Engineer: Which surface does this minibinder cover? The target is an SCP2 domain-containing protein from a Candidatus Lokiarchaeota archaeon, possibly just one domain of it.

Target: MNLTCTDCRKEIETLPLQCAHSININSETNQWECYMENCGNISINEFVCESCCTNRNIMKLSKTIERLSLENEEFKEELTFFKKNVVQTKITNSDFKFWTEFGNGVYLCGKGVKDNPSVIFTCPQKTMDLILEGKLEPFDEFFNGNLKIDGDLQYALVIFDLIKLALEITKETGGV

Starting binder: GPGDIVIDNRPLGSDPAAYSAMIKELKEKRAAAELDWQKTFIDLRIDFLKRKRDAGEETKGPDTITLPDN

Analyst: It covers a helical patch where the target's Phe139, Phe142, Phe143, Leu153 and Leu157 lie beside polar Asp140, Asn144 and Gln154. The binder, numbered only to 70, meets it mainly through helix 2, with Trp37, Phe41, Leu44, Arg45, Phe48 and Arg51. Every structure and binding change here is a computed prediction, not an observation.

Engineer: Each variant is compared with the parent, the best design so far. Does the swap E25D damage the interface?

Analyst: No, binding is predicted to hold. The binder's Glu25, in helix 1, has no lasting contact with the target, and neither does the shorter aspartate. The parent stays.

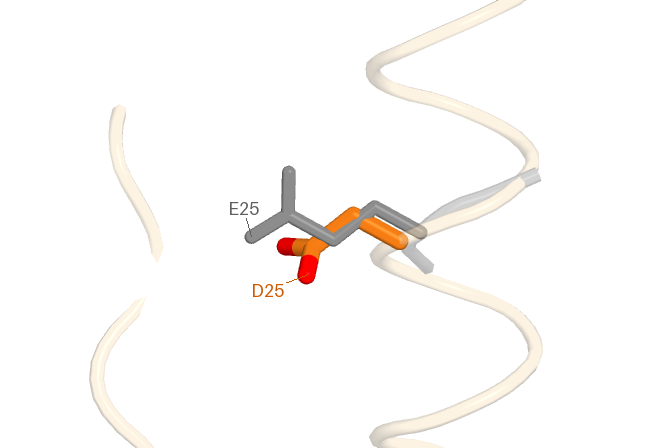
E25D, with no target residue near enough to draw; close-ups show the old side chain in gray, the new in orange and target residues in blue. The close-ups each come from a single predicted structure, whose polar contacts are dashed; the discussion ignores those that don't recur across predictions.

Engineer: If the binder carried F41L, would it bind more strongly?

Analyst: No, predicted binding stays about the same, so Phe41 remains. Its ring nestles among the target's Phe139, Phe142, Phe143, Leu153 and Leu157, and leucine reaches all but Phe142. The binder's Thr40 and Leu44 add contacts with Leu157 and Phe143, respectively, and its Asn9 hydrogen-bonds to Phe143's backbone. A smaller hydrophobic side chain seems adequate, perhaps with that help.

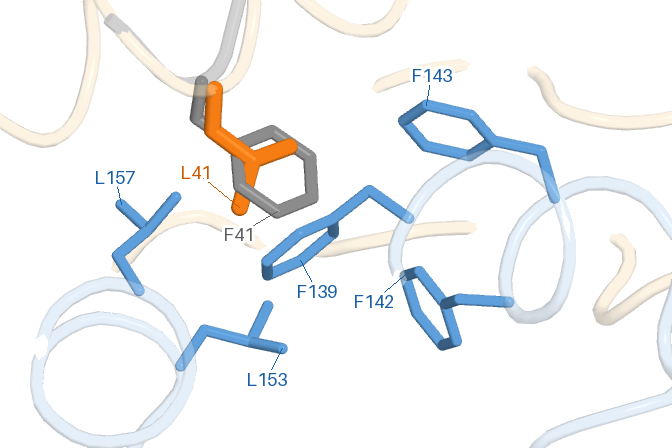
F41L with the target's Phe139, Phe142, Phe143, Leu153 and Leu157.

Engineer: Does F48Y push affinity up or down?

Analyst: Neither, the prediction suggests. The binder's Phe48 lies against the target's Asp140, Phe143 and Asn144. Tyrosine loses Asn144, while the binder's Asn9 gains a hydrogen bond to Phe143's backbone. The ring still covers Phe143, which may be what matters. The parent is unchanged.

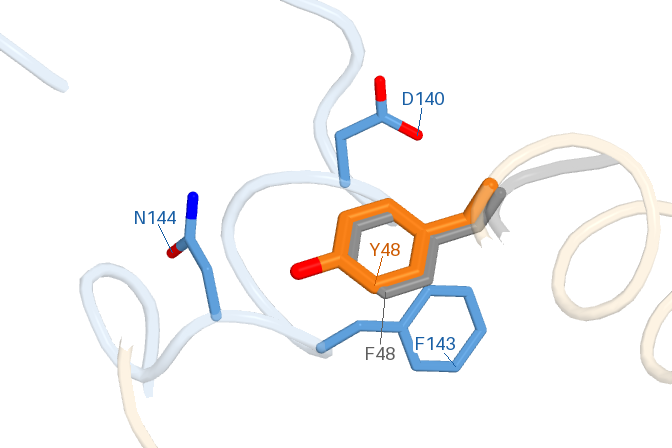
F48Y with the target's Asp140, Phe143 and Asn144.

Engineer: Does R45L hurt binding?

Analyst: No, it is predicted to help, and this variant becomes the parent. Both arginine and leucine rest against the target's Phe143 from helix 2, and the binder's Leu44 now reaches that ring too. Leucine plausibly suits it better by offering a nonpolar surface without a charge to keep hydrated.

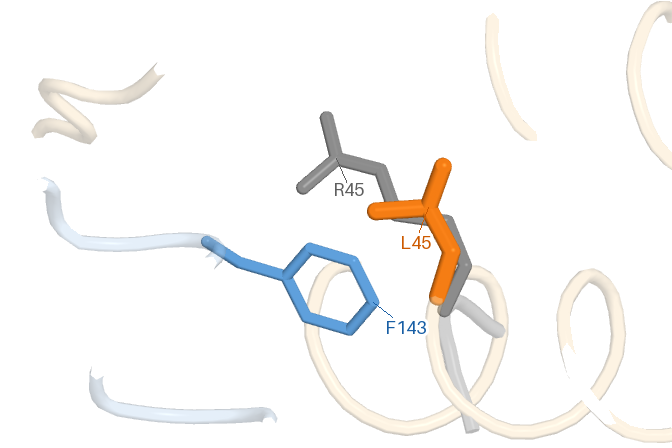
R45L with the target's Phe143.

Engineer: Would F48V damage the interface?

Analyst: Yes, predicted binding suffers, so Phe48 stays. Valine still touches the target's Asp140 and Phe143 but misses Asn144. The binder's Leu44 loses Phe143, although its Lys60 gains a backbone hydrogen bond there. Valine is probably too short to cover the ring well, and its branching near the backbone suits a helix poorly.

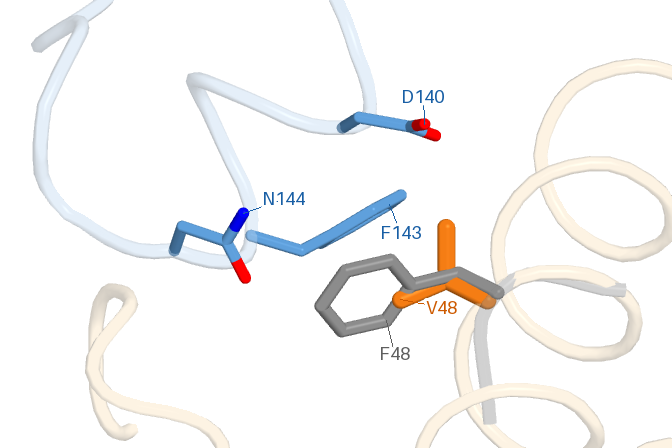
F48V with the target's Asp140, Phe143 and Asn144.

Engineer: Would F48R make binding stronger?

Analyst: No, it is predicted to weaken greatly, and the swap is dropped. Arginine keeps phenylalanine's contacts with the target's Asp140 and Phe143 and hydrogen-bonds to Asn144, while the binder's Leu44 loses Phe143. The new bond apparently cannot repay replacing a hydrophobic ring with a charge, even beside an aspartate.

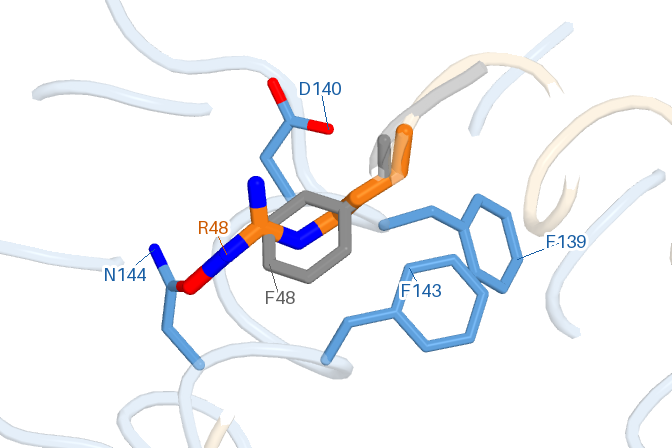
F48R with the target's Phe139, Asp140, Phe143 and Asn144.

Engineer: Which way does T59Y move affinity?

Analyst: Up, in the prediction, so the parent now carries both R45L and T59Y. The binder's Thr59 sits in a loop with no persistent target contact, and tyrosine only grazes the target's Phe143. Meanwhile the binder's Phe41 loses Leu157 and its Ile65 loses Phe143. These contacts don't explain the gain.

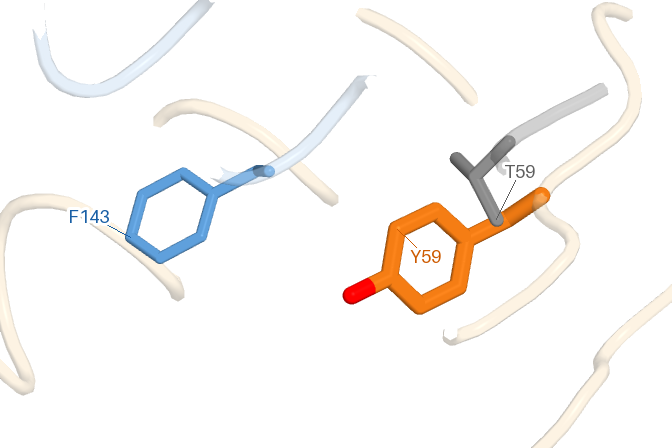
T59Y with the target's Phe143.

Engineer: Does L45F hurt binding?

Analyst: No, computed binding is essentially unchanged, and Leu45 stays. Phenylalanine leans on the target's Phe143 as leucine does, though the binder's Leu44 loses that contact. An aromatic ring seems to offer nothing extra here.

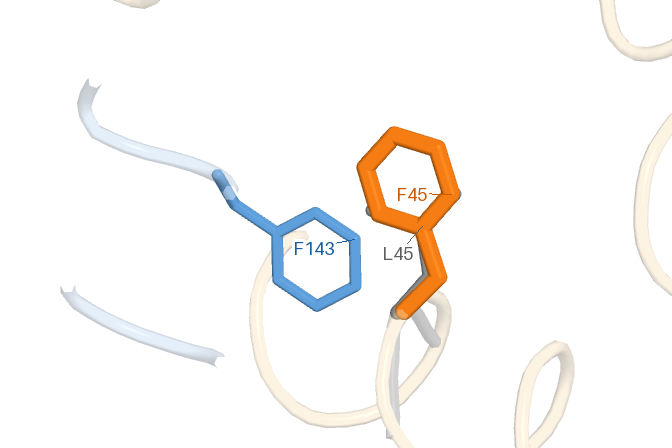
L45F with the target's Phe143.

Engineer: Is F48K damaging to the interface?

Analyst: Yes, predicted binding suffers badly, so the parent stands. Lysine keeps the ring's contacts with the target's Asp140 and Phe143 and hydrogen-bonds to Asn144, but the binder's Lys52 loses its own bond to Asn144. The binder's Ile65 regains Phe143. As with arginine, the likely cost is a positive charge where a nonpolar surface covered Phe143.

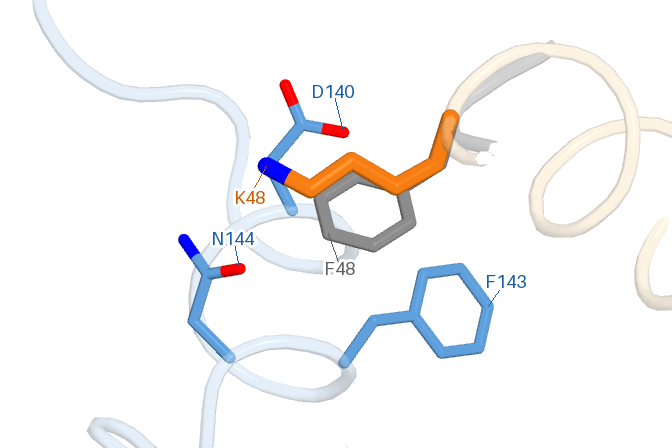
F48K with the target's Asp140, Phe143 and Asn144.

Engineer: With K29L, would the binder hold on more tightly?

Analyst: No, modelled binding stays about level, and Lys29 remains. Neither side chain makes a stable target contact from helix 1, although the binder's Phe41 regains the target's Leu157. Added hydrophobicity presumably does little away from the interface.

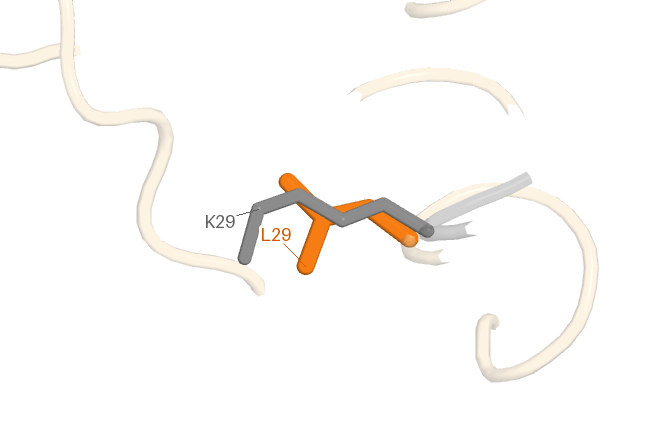
K29L, with no target residue close enough to draw.

Engineer: Does Y59F raise or lower affinity?

Analyst: It is predicted to do neither, so Tyr59 stays. Phenylalanine brushes the target's Phe143 as lightly as tyrosine does, suggesting that the hydroxyl is dispensable in this loop.

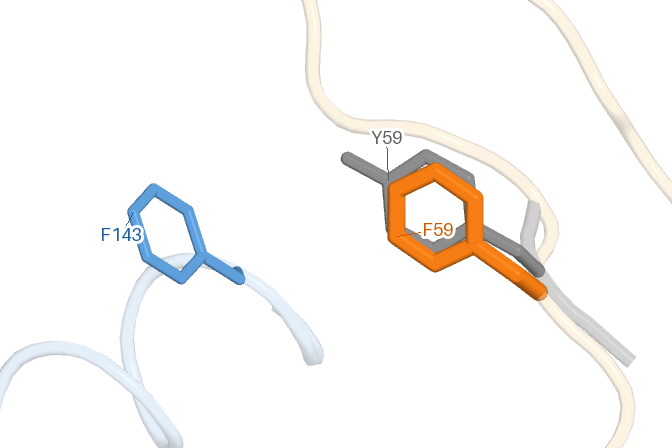
Y59F with the target's Phe143.

Engineer: Does L45M harm binding?

Analyst: No, predicted binding hardly changes, and the parent keeps leucine. Methionine takes over its contact with the target's Phe143; the binder's Tyr59 settles against that ring while Leu44 loses it. Hydrophobic character seems to matter more than exact shape at position 45.

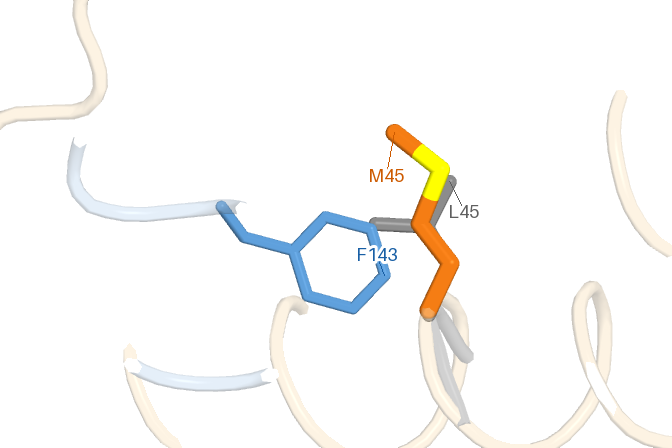
L45M with the target's Phe143.

Engineer: Would R51K compromise the interface?

Analyst: No, binding is expected to hold, and Arg51 stays. Arginine forms a salt bridge from helix 2 to the target's Asp140, and lysine preserves it. Either positive group appears to serve.

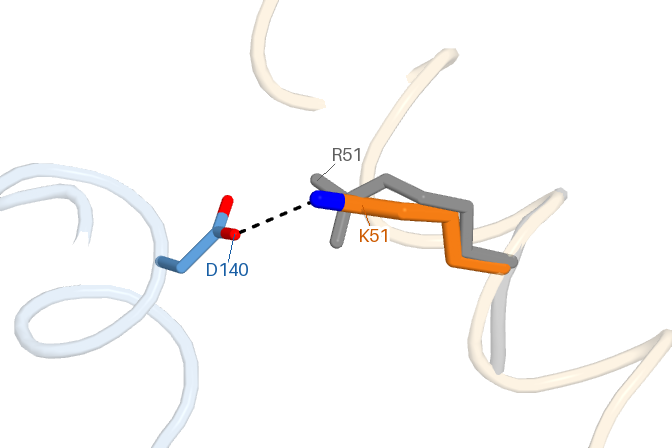
R51K with the target's Asp140.

Engineer: If the binder had T66S, would binding strengthen?

Analyst: No, it is predicted to stay much the same, leaving the parent unchanged. The binder's Thr66, in strand 2, only skims the target's Leu153, as does serine. The binder's Phe41 picks up Leu157 and its Tyr59 sits closer to Phe143, without evident benefit. Threonine's methyl group seems to contribute little.

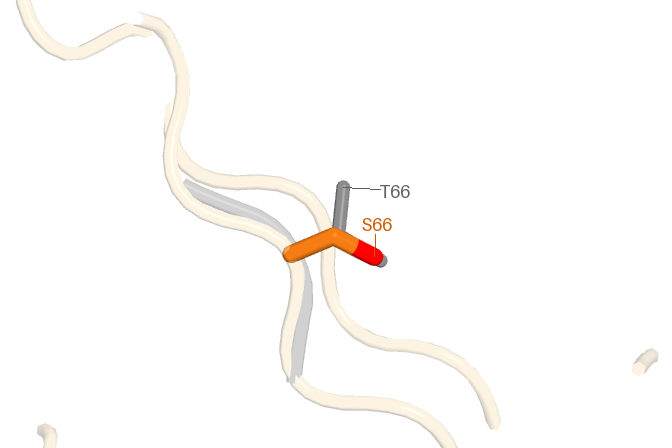
T66S, with no target residue near enough to be shown.

Engineer: Does F41K send affinity up or down?

Analyst: Far down, by the prediction, so Phe41 stays. The parent's ring sits among the target's Phe139, Phe142, Phe143 and Leu153. With lysine, the binder cannot be placed reliably, so I can't describe new contacts. Since leucine is tolerated, the likely problem is burying a charge in this hydrophobic cluster.

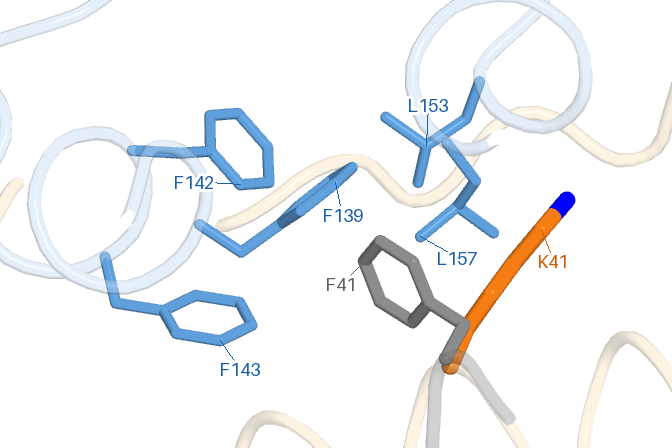
F41K with the target's Phe139, Phe142, Phe143, Leu153 and Leu157.

Engineer: Does F48L hurt binding?

Analyst: No, predicted binding is essentially unchanged, and the parent stands. Leucine keeps the target's Phe143 but gives up Asp140 and Asn144. The binder's Gly61 gains a backbone hydrogen bond to Phe143, while its Leu44 loses that residue. Valine retains more of the original partners yet fares worse, so I infer that covering Phe143 with a sufficiently long, uncharged side chain matters most.

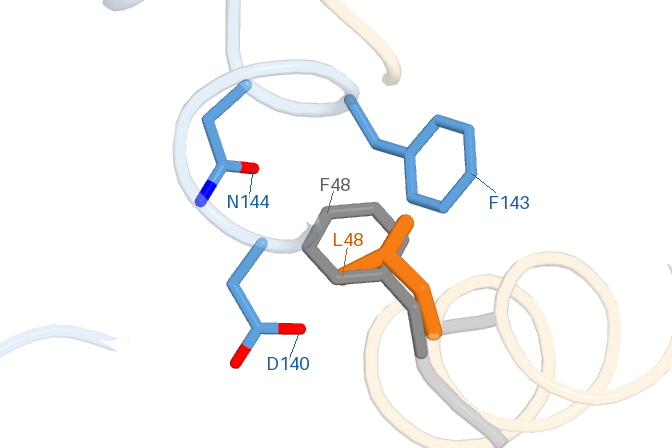
F48L with the target's Asp140, Phe143 and Asn144.

Engineer: Does T66I damage the interface?

Analyst: No, binding likely holds in the prediction, and Thr66 remains. Isoleucine makes the same glancing contact with the target's Leu153. As with serine, the binder's Phe41 reaches Leu157 and its Tyr59 meets Phe143 more fully. Position 66 seems too peripheral for its chemistry to matter much.

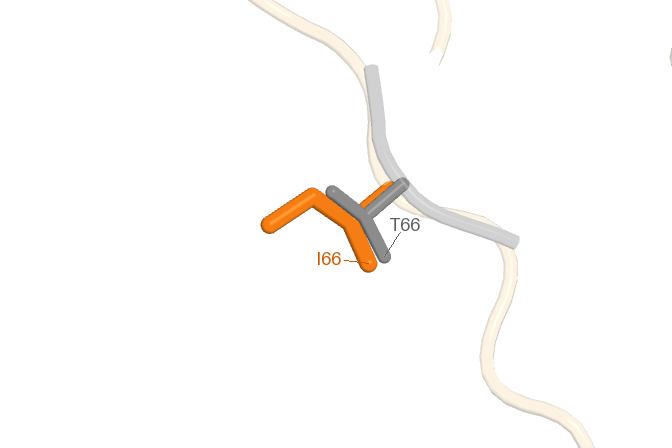
T66I, with no target residue close enough to appear.

Engineer: Which design comes out best overall?

Analyst: The one carrying R45L and T59Y. It is predicted to bind far better than the start, and its interface is modelled with confidence.

Final binder: GPGDIVIDNRPLGSDPAAYSAMIKELKEKRAAAELDWQKTFIDLLIDFLKRKRDAGEEYKGPDTITLPDN

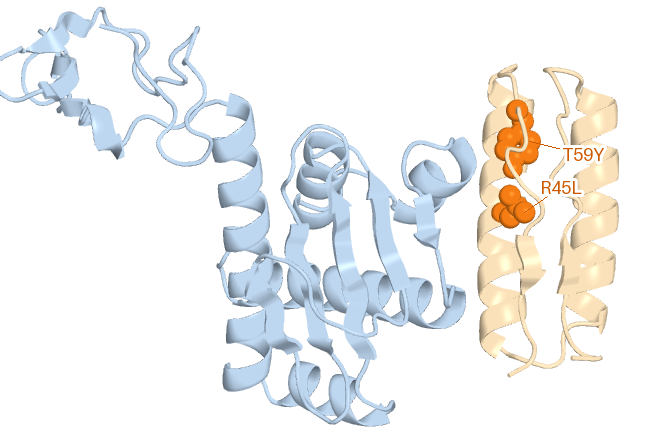
The whole final complex, with the target in pale blue, the binder in pale orange and side chains that differ from the start as orange spheres.

Engineer: So what does this target want from a binder?

Analyst: The predictions favor a hydrophobic helix face over the target's Phe139, Phe142, Phe143 and Leu153. On the binder, that means phenylalanine or leucine at 41; leucine, methionine or phenylalanine at 45; and phenylalanine, tyrosine or leucine at 48. An aromatic residue at loop position 59 is also favored, for reasons that remain unclear.

At the polar edge, arginine or lysine at binder position 51 pairs with the target's Asp140, and the binder's Lys52 hydrogen-bonds to Asn144. The binder's Trp37 covers Leu153, Gln154 and Leu157, its Leu44 meets Phe139 and Phe143, and its Ile65 meets Phe142, though no swap tests these residues or Lys52. Positions 25, 29 and 66 seem indifferent to the swaps tried.

Above all, the predictions favor keeping positive charge off the hydrophobic patch. That means avoiding lysine at binder position 41, lysine or arginine at 48 and, less severely, arginine at 45, along with a side chain as short as valine at 48.